The target is the peptidase S24/S26A/S26B/S26C domain-containing protein from Gammaproteobacteria bacterium, and the binder is a 65-residue minibinder.

Target sequence: MQKDFDKGGCEARAPYVLMVQGDIMEPEFQDGAVIIVDPALPHTHGAYVVADYEGETYFRLFELRDNQMWLVATNKKHVDIEIISQLEVRGVVTQQARSRKLGIKKARHYIKGYEESIAEKEN

Starting binder: DNYLFFEDSKLMKRIPVDEEQYDILMEMMQKYFKKNKGKAVILEIDLKEFKNFEDLKSYLEKLLQ

This is the structural model for those sequences.
Amino acid sequence: MQKDFDKGGCEARAPYVLMVQGDIMEPEFQDGAVIIVDPALPHTHGAYVVADYEGETYFRLFELRDNQMWLVATNKKHVDIEIISQLEVRGVVTQQARSRKLGIKKARHYIKGYEESIAEKEN
Amino acid sequence: DNYLFFEDSKLMKRIPVDEEQYDILMEMMQKYFKKNKGKAVILEIDLKEFKNFEDLKSYLEKLLQ
């Protein structure tokens, strides 16, 4: 297997699955929650994102506060991160999977109209 | 709706599963992620490689070894 080289915006990526670790994004996202992340969606104020910042990967709420970018922990026991250097957003959370273990009876959707737009393109 | 989203949502089909099958797959995925806790783990599943529940289950079993 050869290691790939440069990348940029030329590579389309599929949505993928991650599991939430820890309590940082409670109450909406509990430890062990399974989320679907779409790397092709733009991160906007109020979107949940997976992003790399200063060598670490974060799952956070993305906020714009007075023209400053923030990675926000919705559980206020944890601190927010002000973005003052390069931020690399891996993708935007579109769904939290239903889970009997976590008491989530139906999938939760975070991008209005997203699933409908995908279904229409398949036709 | 008993489908899972595991692939490029723009072009990919869902694997049809019933409730028991969904719970089995979810539990297996959660076990995989817990085995790799503390790492940035991404699970991409190309549904073109899997025709049905049994194929996907077998794949996840290999990951859990």

The structures and outcomes described here were all computed by models, not measured in a laboratory.

### Candidate 1: M26D and E44M

The first two swaps put an acid on helix 2 (M26D) and a greasy side chain in a loop (E44M). Predicted affinity fell, so the starting design stayed the working design. Neither it nor the candidate had a reliably modelled pose, so no contacts can explain the drop. M26D does trade an oily side chain for a charged one, which may suit a buried position poorly.

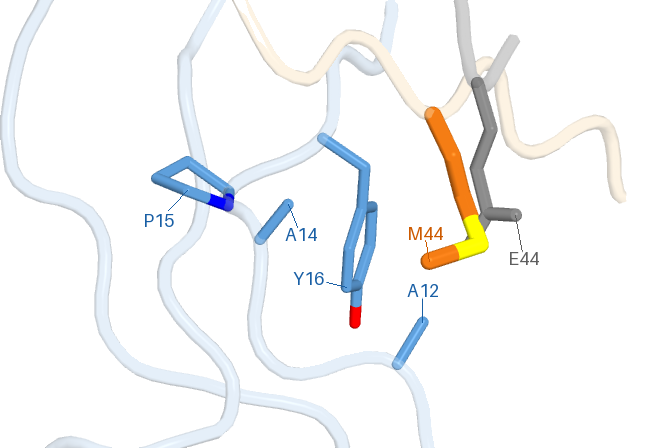
Close-up of E44M, with the old side chain in gray, the new one in orange and target residues A12, A14, P15 and Y16 in blue. Only one of the repeated predictions is pictured each time, with dashes for its possible hydrogen bonds; the text goes by what most predictions agree on, which may be fewer bonds.

### Candidate 2: Y22H and E44D

Y22H replaced an aromatic ring on helix 2 with a smaller, more polar one, while E44D shortened a loop acid but kept its charge. Together they were expected to hurt binding, and the working design did not change. The pose was still too uncertain to say what either residue did against the target.

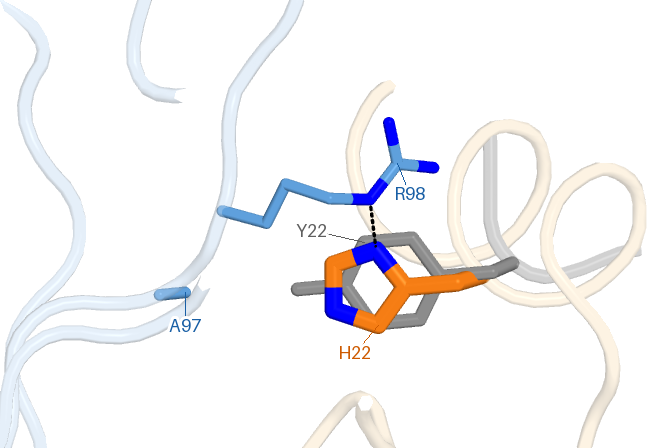
Close-up of Y22H near target residues A97 and R98.

### Candidate 3: E7M and L11K

Here a loop acid became oily (E7M) and an oily residue on helix 1 became positively charged (L11K). Predicted affinity fell again, and both swaps were dropped. Without a dependable pose the contacts are silent. One possibility is that L11 helps hold the binder's own fold together, where a lysine would fit badly.

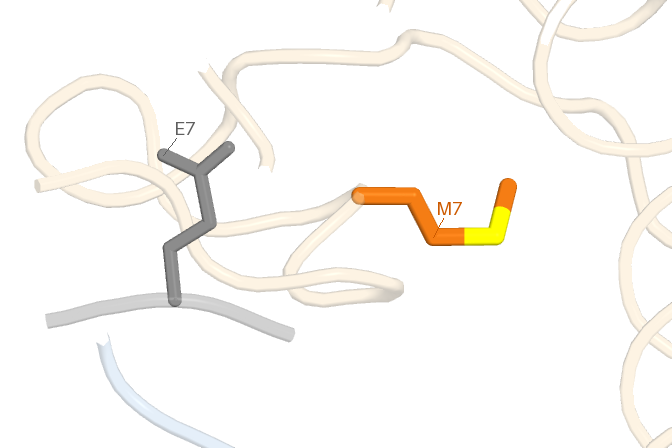
Close-up of E7M, the old binder laid onto the new pose, with no target residue close enough to be drawn.

### Candidate 4: D8G and K10V

Both swaps fell on helix 1: D8G removed a charged side chain altogether, and K10V exchanged a charged one for a compact oily one. The prediction hardly moved, so the working design was kept. The interface was still poorly defined, and nothing in it accounts for the tie.

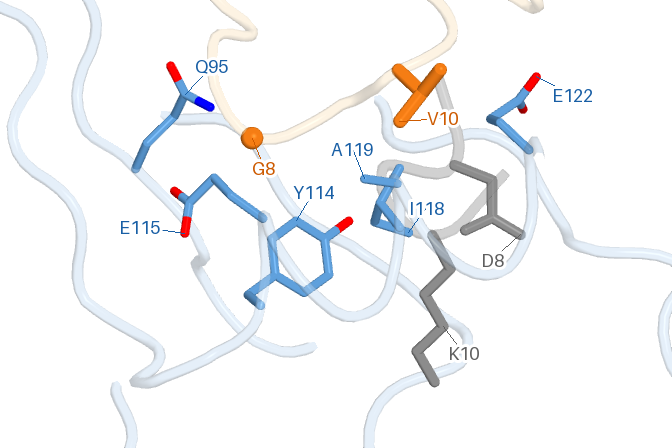
Close-up of K10V and D8G, the old binder laid onto the new pose, with target residues Q95, Y114, E115, I118, A119 and E122.

### Candidate 5: A40F and I42P

Two nearby loop positions changed: A40F added a large aromatic ring, and I42P brought in a proline. Predicted affinity rose by a large margin, and this candidate became the working design. The modelled interface now came into focus. F40 lay against the target's Y16, L18 and R90, and P42 against Y16 and L18. The likely reason is that this patch offers oily and aromatic surface for nonpolar side chains to cover. The swaps arrived together, so their shares can't be separated.

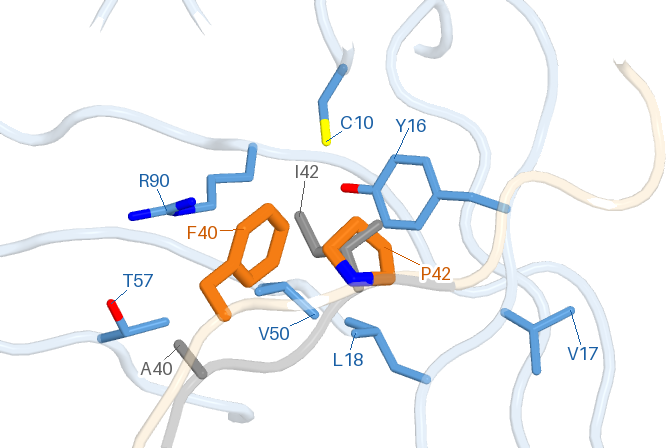
Close-up of I42P and A40F with target residues C10, Y16, V17, L18, V50, T57 and R90.

### Candidate 6: M26I and E44K

M26I swapped one oily side chain on helix 2 for a branched one, and E44K reversed the charge of a loop residue. Predicted affinity rose, and both were carried forward. M26 had rested on the target's V34; I26 kept that contact and added A97. Residue 44 only grazed Y16 before and after. The pose also shifted: binder D23 gained a salt bridge with the target's R98 and contact with R100, while E19 exchanged its salt bridge with R98 for a backbone hydrogen bond to it. F40 lost its contact with Y16. The gain may owe as much to D23's new charge pairing as to either swap.

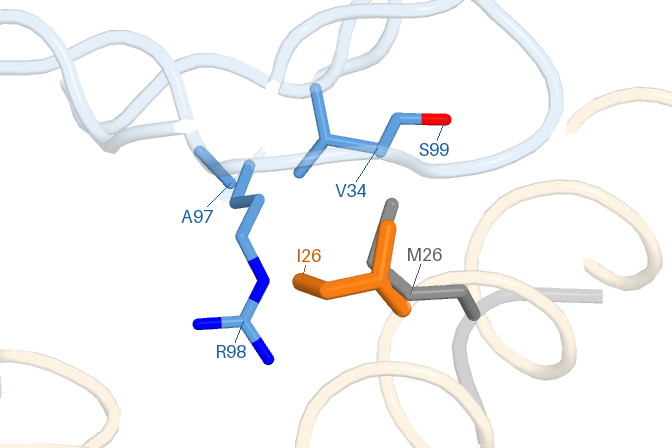
Close-up of M26I with target residues V34, A97, R98 and S99.

### Candidate 7: F5Y and P16G

In the loop before helix 1, F5Y added a hydroxyl to an aromatic ring; in another loop, P16G replaced a rigid residue with the most flexible one. The pair was expected to help, and it became the working design. F5 had sat against the target's E115, whereas Y5 met P15 and I118 in a shifted pose. Residue 16 had no steady contact with the target either way, so any effect of the glycine was probably indirect.

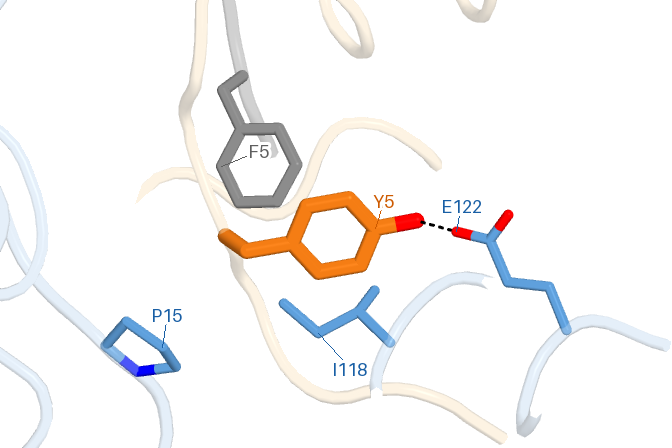
Close-up of F5Y, the old binder laid onto the new pose, with target residues P15, I118 and E122.

### Candidate 8: Y5F and E7D

Y5F took the hydroxyl away again, and E7D shortened a neighboring acid. Predicted affinity stayed level, so neither swap was adopted. F5 gave up P15 and I118 for a glancing touch on the target's V17. E7 had stood near E115, a like charge; D7 instead brushed Q95 and H109. F6 gained a backbone hydrogen bond to Q95. Relief from the like-charge clash may have offset the contacts lost at position 5.

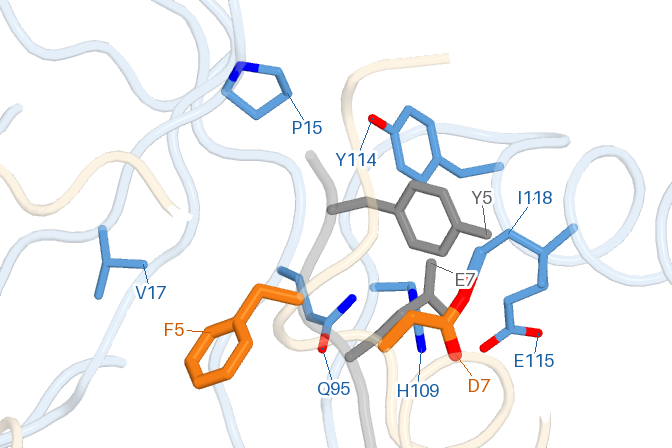
Close-up of Y5F and E7D with target residues P15, V17, Q95, H109, Y114, E115 and I118.

### Candidate 9: E20Q and E27W

Both swaps removed an acid from helix 2, E20Q leaving a neutral polar side chain and E27W a bulky aromatic one. The computed result was a near tie, and the working design stood. E20 and E27 had each formed a salt bridge with the target's R100, and both bridges vanished, along with D23's contact with that arginine. Such a loss might be expected to cost something, and the contacts do not show what made up for it.

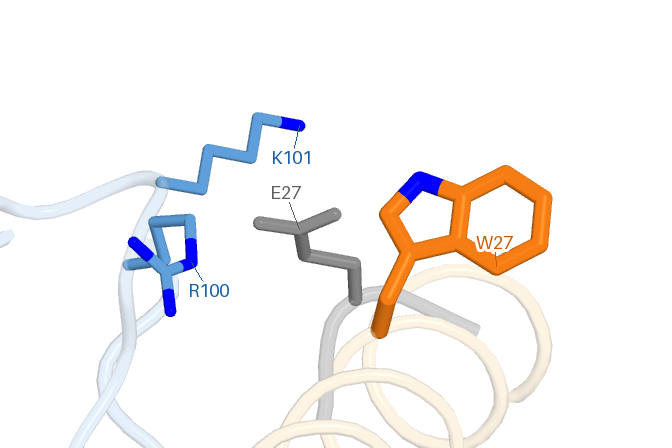
Close-up of E27W with target residues R100 and K101.

### Candidate 10: E19D and D23I

Also on helix 2, E19D shortened an acid and D23I replaced one with an oily side chain. Predicted affinity fell, and both were set aside. D19 made a salt bridge with the target's R98 but lost E19's backbone hydrogen bond and packing there. I23 still touched R100 but could no longer pair with R98. D8 picked up a salt bridge with R98, while E27 lost its own with R100. Less negative charge facing two arginines is a plausible cause.

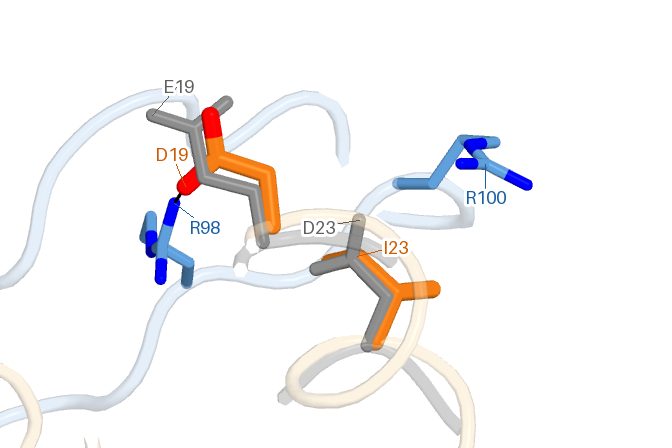
Close-up of D23I and E19D with target residues R98 and R100.

### Candidate 11: F33W and K34E

F33W enlarged an aromatic side chain on helix 2, and K34E reversed the charge next door. Predicted affinity fell sharply, and the working design was unchanged. W33 covered the same target residues as F33: V17, L18 and M19. E34 even gained a salt bridge with K101, and G38 a backbone hydrogen bond to Q21. Against that, Y22's side chain lost its hydrogen bond to the backbone of R98. The larger tryptophan may simply fit less well, though the contacts don't settle it.

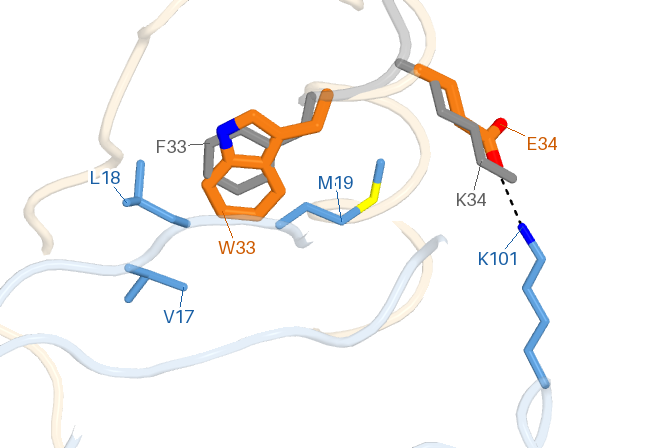
Close-up of F33W and K34E with target residues V17, L18, M19 and K101.

### Candidate 12: Y5F and M12K

Y5F returned, this time with M12K, which put a positive charge on helix 1. The prediction was again about even, and neither swap was kept. F5 rested on the target's Y114 and I118 where Y5 had met P15 and I118, so one set of nonpolar contacts replaced another. M12 had only skimmed R98, and K12 had no steady contact, perhaps because like charges repel.

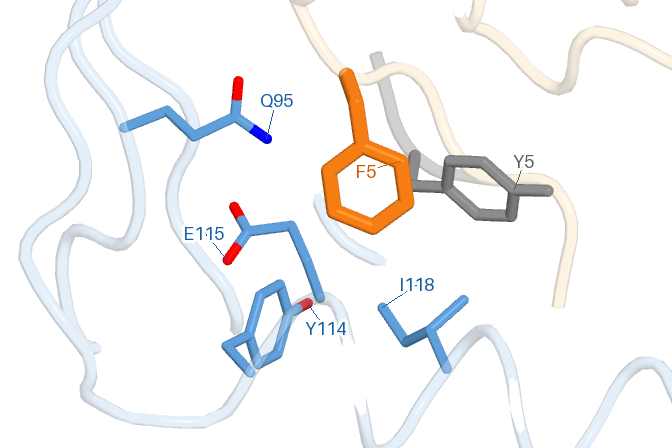
Close-up of Y5F, the old binder laid onto the new pose, with target residues Q95, Y114, E115 and I118.

### Candidate 13: S9E and K34M

S9E added an acid to helix 1, and K34M turned a charged residue on helix 2 into an oily one. Predicted affinity rose, and the pair joined the working design. K34 had made only passing contact with the target's M19; M34 lay firmly against it, a natural match of oily side chains. Residue 9 did not steadily touch the target in either version, but nearby D8 gained hydrogen bonds to Q95 from both its backbone and its side chain. Either change could have contributed.

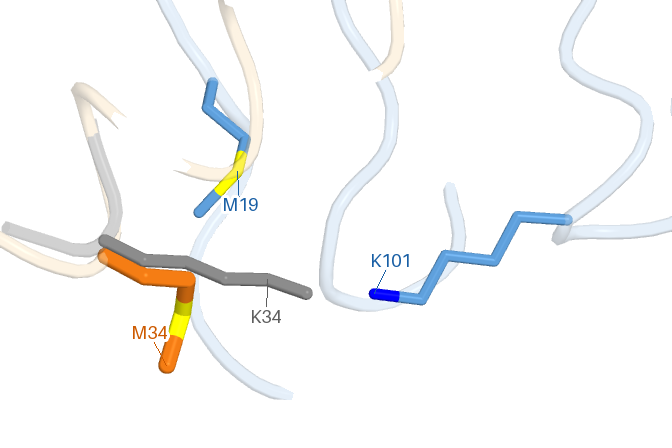
Close-up of K34M with target residues M19 and K101.

### Candidate 14: Y3E and F33W

Y3E replaced a loop aromatic with an acid, and F33W was tried with a new partner. The combination was expected to hurt badly, and it was rejected. Y3 had covered the target's A14; E3 held nothing steadily. W33 kept V17, L18 and M19 and added V34, and F40 reached T57, yet Y22's hydrogen bond to the backbone of R98 disappeared. A charged side chain is a poor substitute for a ring against alanine, which may explain part of the fall.

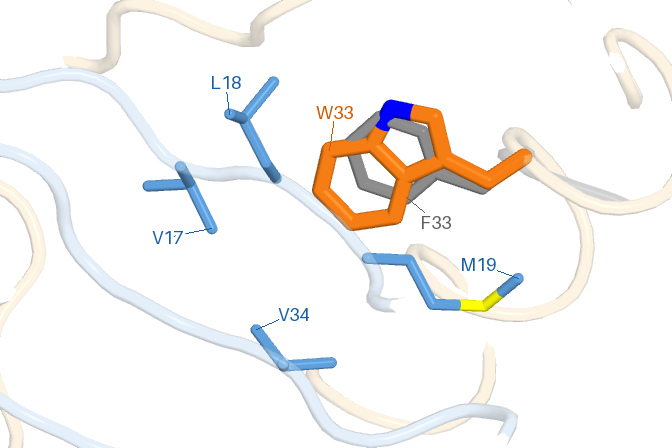
Close-up of F33W with target residues V17, L18, M19 and V34.

### Candidate 15: F6M and F33L

Two aromatics gave way to flexible or smaller oily side chains, F6M in the loop and F33L on helix 2. Predicted affinity dropped steeply, and the working design held. F6 had sat on the target's V17, while M6 only grazed Q95. L33 kept L18 and M19 but lost V17. The pose moved too, costing D8 its side-chain hydrogen bond to Q95 and its contact with A107, and I26 its contact with V34. Losing both rings probably left the oily surface less well covered.

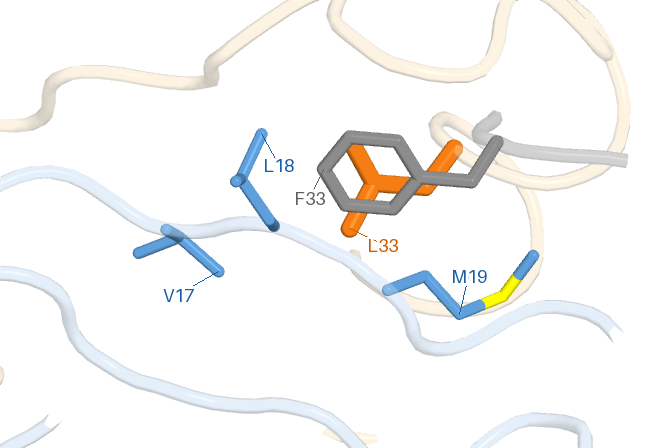
Close-up of F33L with target residues V17, L18 and M19.

### Candidate 16: G38T and K44I

Both swaps were in loops: G38T added a small branched side chain, and K44I removed a positive charge. Predicted affinity fell, and neither was retained. K44's side chain had hydrogen-bonded to the backbone of the target's E11; I44 could only lie against that residue. Residue 38 stayed at the edge of Q21. Y5 gained A14 and F40 gained T57, but F40 lost L18 and R90, and D8 lost its side-chain hydrogen bond to Q95. An oily side chain beside an acid is a likely weak point.

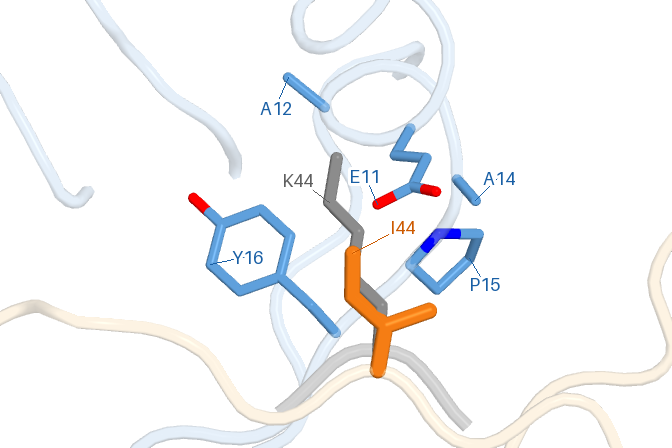
Close-up of K44I with target residues E11, A12, A14, P15 and Y16.

### Candidate 17: E27D and V41E

E27D shortened a helix 2 acid while keeping its charge, and V41E placed a new acid in a loop. The pair was expected to hurt, and the working design stayed put. E27 had bridged to the target's R100; D27 instead lay against K101, perhaps because its side chain is shorter. Residue 41 had no steady contact before or after, but K44 lost its hydrogen bond to the backbone of E11.

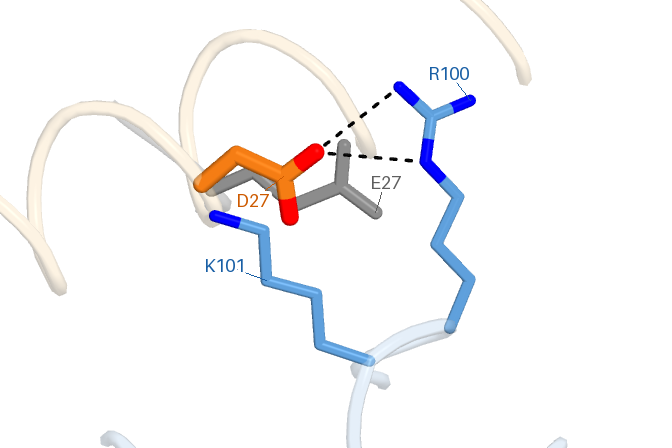
Close-up of E27D with target residues R100 and K101.

### Candidate 18: K13E and E27D

E27D came back alongside K13E, a charge reversal on helix 1. Predicted affinity fell once more, and both swaps were discarded. D27 held nothing steadily, although D23 took up a salt bridge with R100. In a shifted pose, Y3 lost A14 and D8 lost both hydrogen bonds to Q95. Residue 13 had no steady target contact in either form, so the shorter acid and the wider shift are the visible suspects.

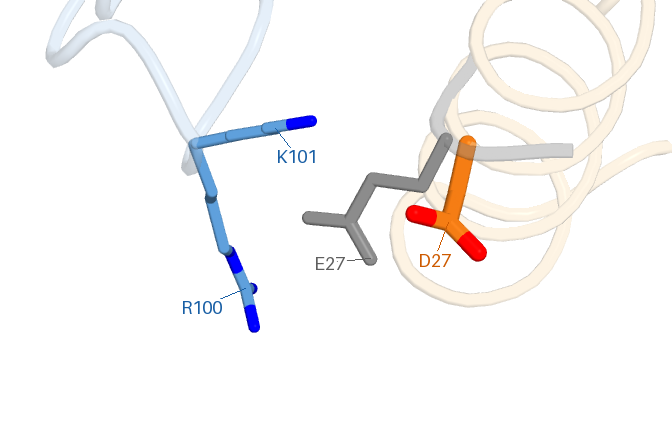
Close-up of E27D with target residues R100 and K101.

### The overall best

The best design was the thirteenth candidate, which carried S9E and K34M on top of the earlier accepted swaps. Its predicted affinity was far better than the starting binder's.

Final binder: DNYLYFEDEKLMKRIGVDEEQYDILIEMMQKYFMKNKGKFVPLKIDLKEFKNFEDLKSYLEKLLQ

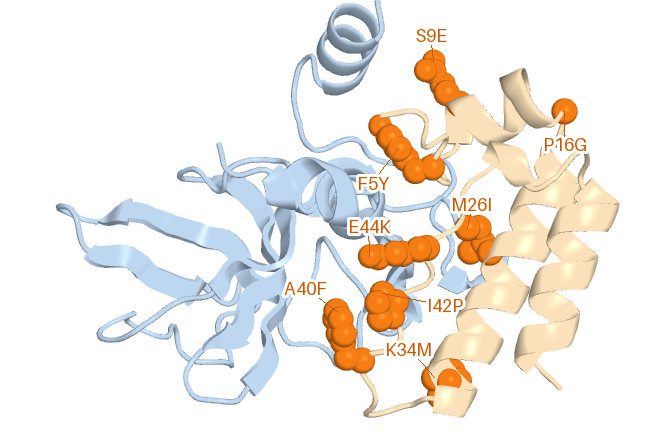
The whole final complex, target pale blue and binder pale orange, with the side chains that differ from the start as orange spheres.

### What this target wants from a binder

The predictions favor nonpolar side chains over the target's oily strand surface. F33 is central, covering V17, L18 and M19: both tryptophan and leucine there came with steep losses, though always beside another swap. F40 and P42 cover Y16 and L18, I26 meets V34 and A97, and M34 meets M19. In the loop before helix 1, Y3 and F6 appear worth keeping as aromatics, while position 5 seems to accept either tyrosine or phenylalanine.

Around R98 and R100, the predictions favor acids, with E19 and D23 the ones to keep. E27 is less certain: aspartate accompanied two declines, yet tryptophan came with a tie. Y22 and Q30 add polar contacts, D8 bonds to Q95, and K44 suits the stretch by E11.

What to avoid, on this evidence, is resizing F33, placing an acid at position 3, or making position 44 oily. Most swaps were tested in pairs, so these are leads to test singly, not settled rules.